A nanobody against a Flavobacteriales DUF1573 domain-containing protein

Target sequence: MKKFLTFVFLAFFGVMAYAQDAQITFKAEEIDYGTIKQGADGVRIFEFTNTGKAPLVIANAYSSCGCTVPTWTNQPIAPGAKGKIEVRYDTNRVGPISKTITVQSNAKDAPTKTLRIRGTIVQ

Starting nanobody: EVQLVESGGGLVQAGGSLRLFCAASGFTISSYYMAWLRQAPGKRREWVALISPSGTAIYADSVKDRFTISRDNAKNTVSLQMNSLKPEDTAIYFCARFSNLRYDLWGQGTQVTVSS

Predicted structure:
């Protein structure tokens, strides 16, 4: 078993140099909430397309603080198909919005992608 | 001990059908993405179909509506129904486990040959 797996691993290492890749392309990598009132709708959508030729799988999305909660498409995304990262900001927090969301996936050229939200919450 | 074994390959006329099977041993497939890939002579290995643990299936455009991937968690198997076969479907077909954002276990492959 271990020798078979090792042999297969070496073969796949060479084959992966020729394999098709998933790629993730966001419509926008930054969303500006603008100036909005406390308690306003805090949900924004980062839409992306799998621009590669292999299935795209999102492993995780997380933010720099608990005030910003991402959720993501929890299904595989076929080549050419679209997916979403939904971000919920706590708009009860008066003041500036300046936060990042980290998205982890099997995308070849962007296995870690940083998205940004900005804006201002006013009373 | 941990392995995938494909079966069901063979020679078939264009327009015909084949069903491939992939038996997993040494682990249970229930929590894993499972896939079929293929490699034609002189070409890159290409993805054919992927099925999620929950049963959501996606397909390469070249096989959509002709091929169906299925999983049977109770029997620990994955299958690929291939209909309306074309000469360009000729390839070695591989079953693979997708885990940790990569294909980390492969079968030895089964040859499918579609004659015109």
């Amino acid at each position: 078993m271990k020798k078979f797996l090792t042999f297969v691993f070496l073969a796949f290492f060479g084959v992966m140099a020729y394999a098709q890749d998933a790629q993730i392309t966001f419509k926008a990598e930054e969303i500006d909430y603008g100036t909005i009132k406390q308690g306003a709708d805090g949900v924004r959508i980062f839409e992306f397309t799998n621009t590669g030729k292999a299935p795209l799988v999102i492993a995780n999305a997380y933010s720099s603080c608990g005030c910003t909660v991402p959720t993501w498409t929890n299904q595989p995304i076929a080549p050419g198909a679209k997916g979403k990262i939904e971000v919920r900001y706590d708009t009860n927090r008066v003041g500036p919005i300046s936060k990042t969301i980290t998205v982890q996936s099997n995308a070849k050229d962007a296995p870690t992608k940083t998205l940004r939200i900005r804006g201002t919450i006013v009373q | 001990e941990v392995q995938l074994v494909e079966s069901g390959g063979g020679l078939v006329q264009a327009g015909g059908s084949l069903r491939l099977f992939c038996a997993a041993s040494g682990f249970t497939i229930s929590s894993y993405y499972m896939a079929w890939l293929r490699q034609a002579p002189g070409k890159r290995r290409e993805w054919v179909a992927l099925i999620s643990p929950s049963g959501t299936a996606i397909y390469a455009d070249s096989v959509k509506d002709r091929f169906t991937i299925s999983r049977d968690n109770a029997k620990n198997t994955v299958s690929l129904q291939m209909n309306s076969l074309k000469p360009e479907d000729t390839a070695i077909y591989f079953c693979a486990r997708f885990s940790n954002l990569r294909y980390d276990l492969w079968g030895q492959g089964t040859q499918v040959t579609v004659s015109s």

The target site is mostly loops: Tyr18 and Gln20; Lys53, Ala54, Pro55 and Val57; Gln75 through Pro79; and Asn106. Strands contribute Ala59 and Ser105. The nanobody meets it with Tyr33 in CDR1, Trp47 in the framework, Leu50 and Ile58 in CDR2, and Phe98 and Leu101 in CDR3, numbered sequentially along the chain.

Every structure and outcome here comes from prediction, with no assay behind it. Each mutant carries one swap in the nanobody and is compared with the incumbent, the best design so far.

1. How would binding shift with isoleucine 58 to leucine? It is predicted to weaken sharply. Leucine touches the same target residues, Pro55, Pro76 and Ala78, but the nanobody sits differently. The two side chains are isomers, so the position of the branch probably matters.

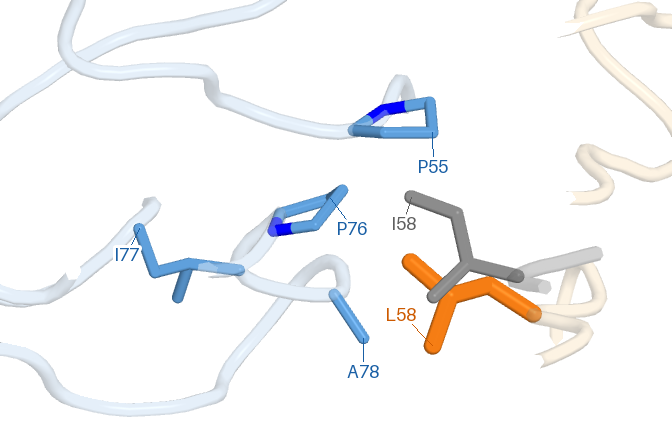
Isoleucine 58 to leucine near target Pro55, Pro76 and Ala78, with the old side chain gray, the new one orange and the target blue. In every panel, a dashed line is a polar contact in that particular model; the text follows the consensus of the predictions, so the two can differ.

2. Does tyrosine 103 to threonine make a stronger binder, a weaker one, or neither? A much weaker one, by prediction. This CDR3 tyrosine only grazes target Pro55, while threonine makes no lasting contact, and the nanobody's Leu101 loses target Val57. The ring may help hold CDR3 in shape.

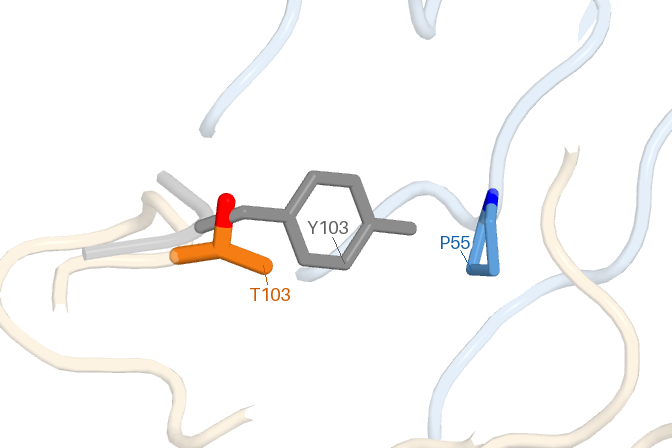
Tyrosine 103 to threonine, with target Pro55.

3. Is there any binding penalty from threonine 56 to tyrosine? None is predicted, and no bonus either. In CDR2, threonine brushes target Gln75, whereas tyrosine lies against both Gln75 and Pro76. The ring fits, but the extra contact is not enough to displace the incumbent.

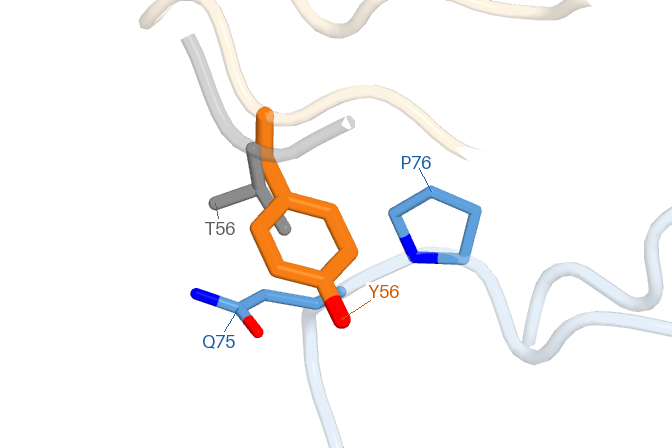
Threonine 56 to tyrosine, with target Gln75 and Pro76.

4. Does isoleucine 58 to tryptophan sacrifice binding strength? Yes, a great deal is expected to go. Isoleucine nestles against target Pro55, Pro76 and Ala78, but the mutant cannot be placed reliably on the target. The double ring is probably too bulky.

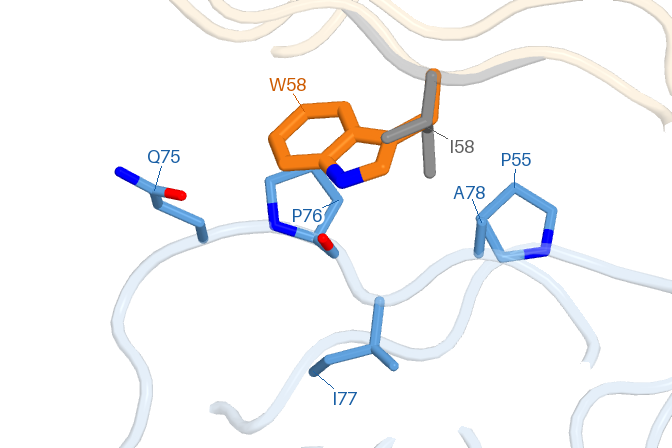
Isoleucine 58 to tryptophan, laid onto the earlier pose, with target Pro55, Pro76 and Ala78.

5. Does serine 52 to proline leave the target bound more firmly than the incumbent does? No, about as firmly in the model. A glancing touch from CDR2 on target Pro76 becomes fuller packing, which may only offset the loss of serine's hydroxyl or flexibility. Serine stays.

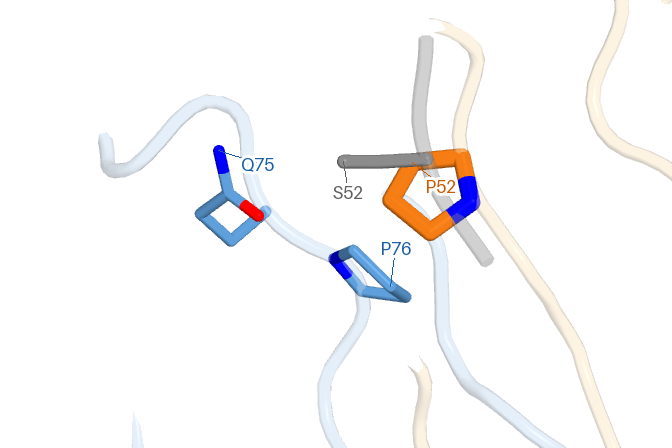
Serine 52 to proline, with target Gln75 and Pro76.

6. How would binding shift with leucine 50 to tyrosine? It is expected to weaken greatly. Leucine rests against target Pro55 and Pro76, and with tyrosine no convincing binding mode emerges. A long, rigid ring probably crowds the two prolines.

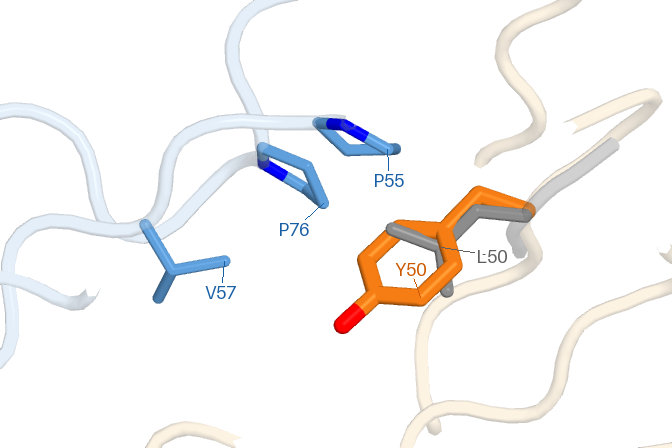
Leucine 50 to tyrosine, with target Pro55, Val57 and Pro76.

7. Is the tyrosine 33 to leucine mutant stronger, weaker or unchanged? Stronger, by prediction. Both side chains contact target Val57 and Pro76, so the contacts alone do not explain the gain. A smaller, flexible hydrocarbon may fit this nonpolar patch better than a ring. The Leu33 mutant becomes the incumbent.

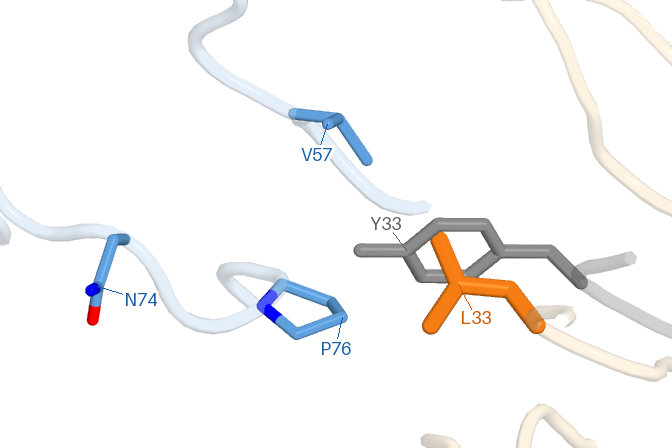
Tyrosine 33 to leucine, with target Val57, Asn74 and Pro76.

8. Is there a binding penalty from phenylalanine 98 to isoleucine? Yes, a heavy one is predicted. Phenylalanine reaches from CDR3 to target Val57 and Asn106, while isoleucine keeps no steady hold on the target. It is just as nonpolar but apparently too short.

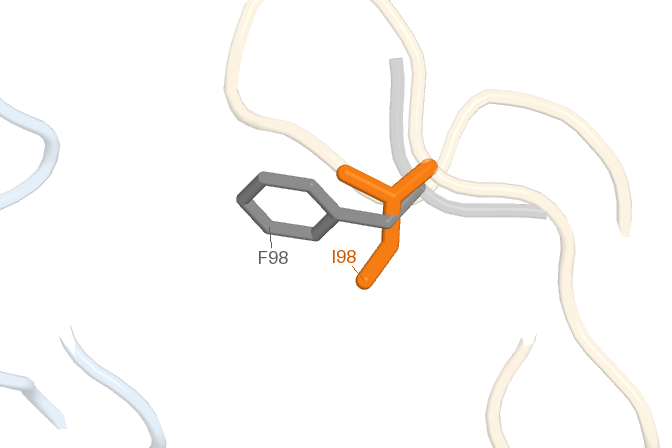
Phenylalanine 98 to isoleucine, with the old binder laid onto the new pose and no target residue close enough to draw.

9. Does leucine 50 to histidine cost binding strength? Yes, the computed loss is large. Leucine's packing on target Pro55 and Pro76 gives way to an uncertain placement of the whole nanobody. Histidine is smaller than tyrosine, but it too is a flat ring with polar atoms, probably a poor match for proline's hydrocarbon surface.

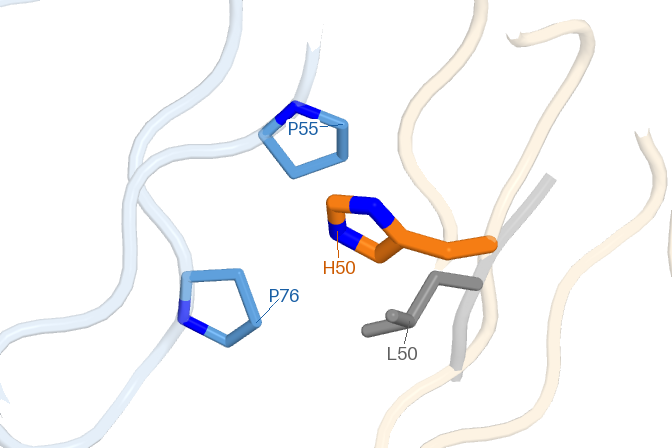
Leucine 50 to histidine, with target Pro55 and Pro76.

10. Is the target held more firmly after leucine 101 to aspartate? No, far less firmly by prediction. Leucine covers target Val57, Ala59, Ser105 and Asn106, and the mutant finds no dependable pose. Burying a carboxylate on this uncharged patch would likely be costly.

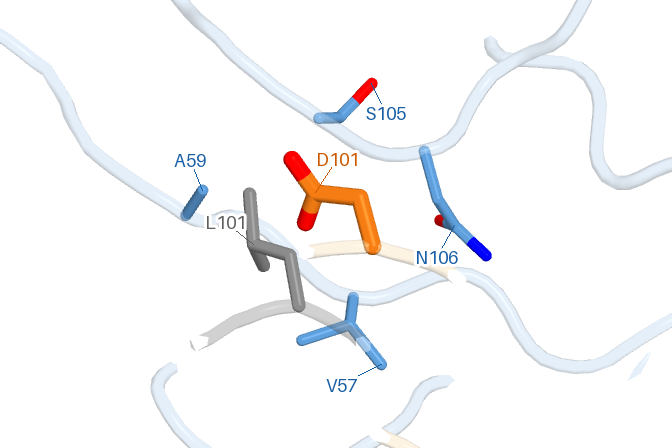
Leucine 101 to aspartate, with target Val57, Ala59, Ser105 and Asn106.

11. How would binding respond to leucine 33 to phenylalanine? It is predicted to fall steeply. Phenylalanine keeps target Pro76 but loses Val57, and the nanobody moves. Both rings tried here trail leucine, which suggests that shape counts for more than hydrophobicity alone.

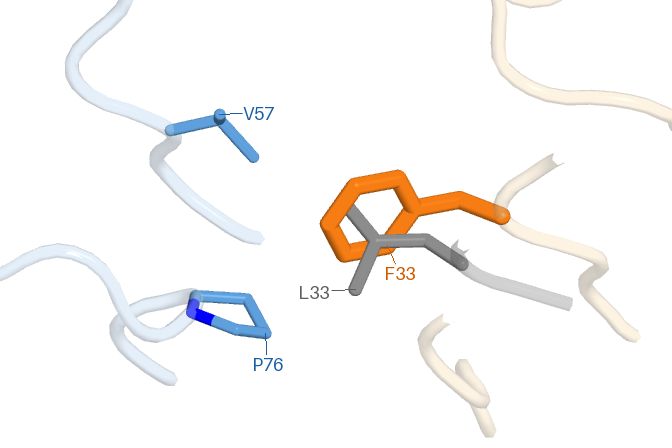
Leucine 33 to phenylalanine, with target Val57 and Pro76.

12. Where does phenylalanine 98 to leucine fall: stronger, weaker or unchanged? Weaker, in the model. Leucine loses target Asn106 and only skims Val57. The drop is milder than with isoleucine, but neither seems to have the ring's reach.

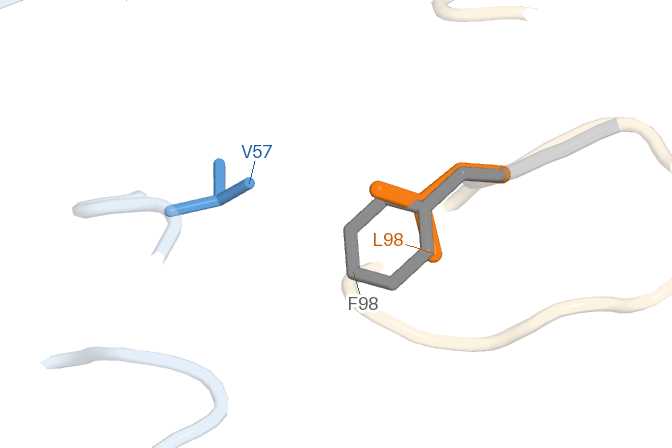
Phenylalanine 98 to leucine, with the old binder laid onto the new pose and target Val57 drawn.

13. Does isoleucine 58 to valine carry a binding penalty? None is expected, nor any gain. Valine retains target Pro55, Pro76 and Ala78. Like isoleucine, and unlike leucine, it branches at the beta carbon, next to the backbone, and that may be the shape this spot needs. The incumbent keeps Ile58.

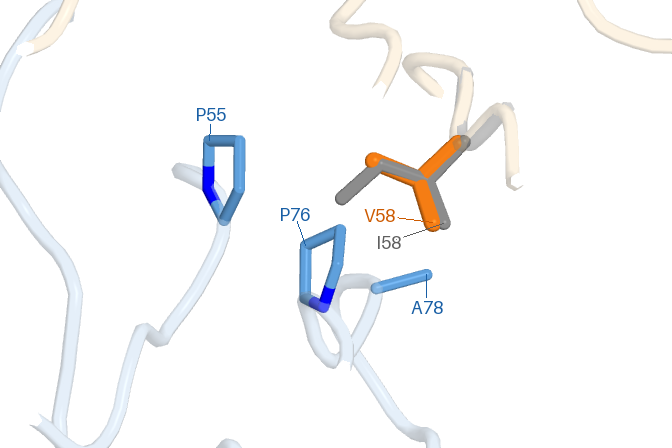
Isoleucine 58 to valine, with the old binder laid onto the new pose and target Pro55, Pro76 and Ala78 drawn.

14. Does leucine 101 to phenylalanine give up binding strength? Yes, much of it, by prediction. The ring still meets target Ala59 and Asn106 but loses Val57 and Ser105. Together with the aspartate result, this suggests a need for a side chain that is both nonpolar and compact.

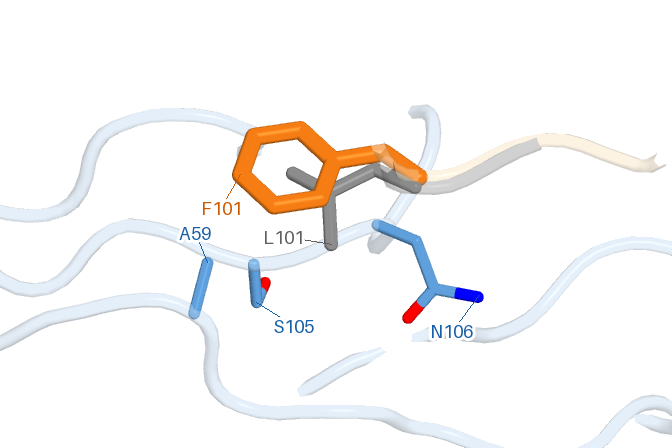
Leucine 101 to phenylalanine, with the old binder laid onto the new pose and target Ala59, Ser105 and Asn106 drawn.

15. Does isoleucine 58 to tyrosine grip the target more firmly than the incumbent? No, the predicted grip is far weaker. No trustworthy arrangement replaces isoleucine's fit against target Pro55, Pro76 and Ala78. Even a single ring seems too large, though the hydroxyl could also be at fault.

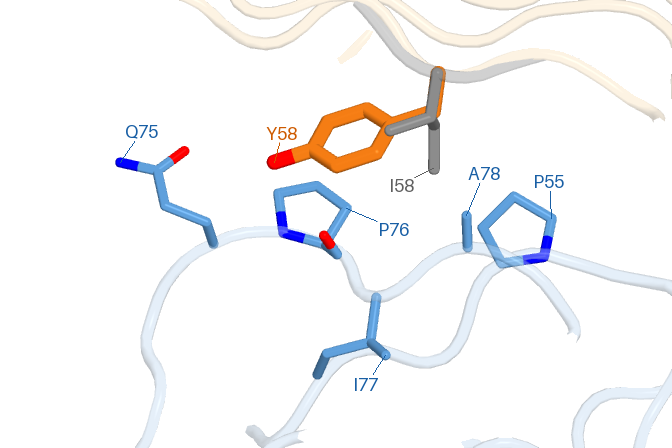
Isoleucine 58 to tyrosine, laid onto the earlier pose, with target Pro55, Pro76 and Ala78.

16. How would binding change with isoleucine 58 to phenylalanine? It is expected to weaken severely. Again the model cannot settle on a complex. Phenylalanine has no hydroxyl, so the ring itself is the likely obstacle among target Pro55, Pro76 and Ala78.

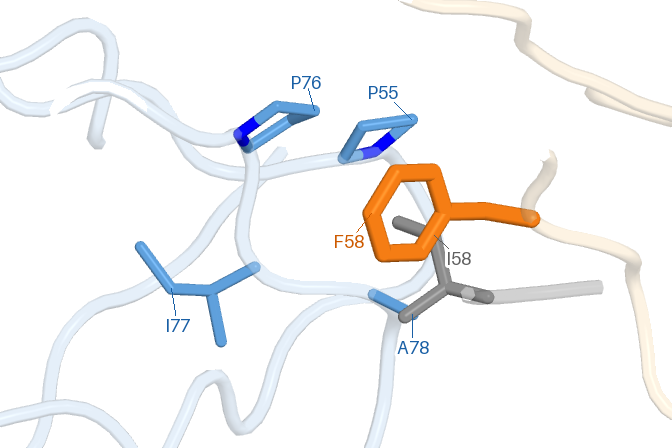
Isoleucine 58 to phenylalanine, with target Pro55, Pro76 and Ala78.

17. Does leucine 50 to valine give a stronger, weaker or unchanged binder? A stronger one, by prediction. Valine keeps target Pro55 and Pro76. Elsewhere on the nanobody, Trp47 gains a hydrogen bond to the backbone of target Lys53, and Thr56 packs against target Gln75, although Leu101 loses target Val57. The shorter side chain may let the surfaces settle closer. This mutant, with Leu33 and Val50, becomes the incumbent.

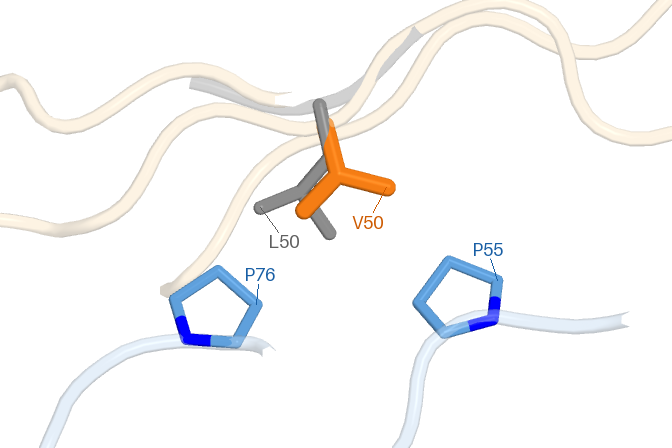
Leucine 50 to valine, with target Pro55 and Pro76.

18. Is there a binding penalty from isoleucine 58 to tryptophan now that Leu33 and Val50 are in place? Yes, a large one is predicted. As before, isoleucine's contacts with target Pro55, Pro76 and Ala78 give way to an unreliable pose. Trimming positions 33 and 50 apparently frees no usable room for this ring.

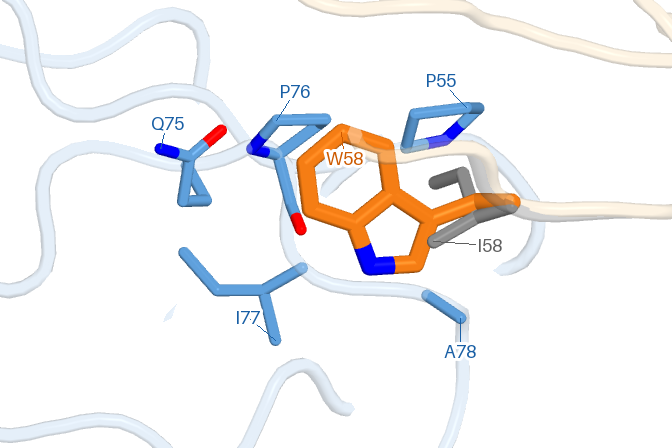
Isoleucine 58 to tryptophan, laid onto the earlier pose, with target Pro55, Pro76 and Ala78.

19. Does leucine 33 to tyrosine, alongside Val50, sacrifice binding strength? Yes, predicted strength drops. Leucine now touches only target Pro76; tyrosine adds target Val57, and the nanobody's Thr56 gains Pro76. However, its Ser52 and Ser54 lose their hydrogen bonds to target Gln75, and Ser52 comes off Pro76. The ring may gain packing by unsettling CDR2. Leu33 stays.

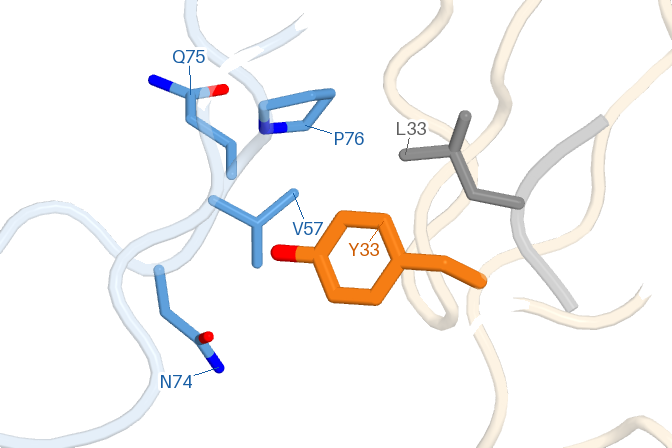
Leucine 33 to tyrosine, with target Val57, Gln75 and Pro76.

The best design overall carries tyrosine 33 to leucine and leucine 50 to valine. It is predicted to bind better than the starting nanobody, with a confidently modelled interface.

Final nanobody: EVQLVESGGGLVQAGGSLRLFCAASGFTISSYLMAWLRQAPGKRREWVAVISPSGTAIYADSVKDRFTISRDNAKNTVSLQMNSLKPEDTAIYFCARFSNLRYDLWGQGTQVTVSS

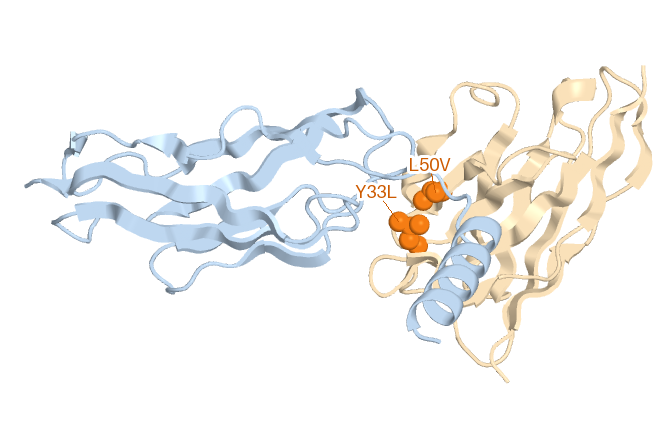
The final complex, with the target pale blue, the nanobody pale orange and the changed side chains as orange spheres.

The predictions favor compact, nonpolar side chains around the target's Pro55 and Pro76: leucine at nanobody position 33, valine at 50, and beta-branched isoleucine or valine at 58. Rings fare worse at all three positions, as does leucine at 58.

In CDR3, they favor Phe98 to reach target Val57 and Asn106, Leu101 to cover target Ala59, Ser105 and Asn106, and Tyr103, perhaps as a support for the loop. Shorter side chains at 98, aspartate or phenylalanine at 101, and threonine at 103 are best avoided.

Polar contacts complete the modelled interface. The nanobody's Ser52, Ser54 and Thr56 hydrogen-bond to target Gln75, although proline at 52 and tyrosine at 56 are each tolerated in the starting design. Its Trp47, never swapped, packs against target Pro55 and Pro79 and makes backbone-mediated hydrogen bonds with target Gln20 and Lys53. Across the site, the predictions reward fit more than bulk.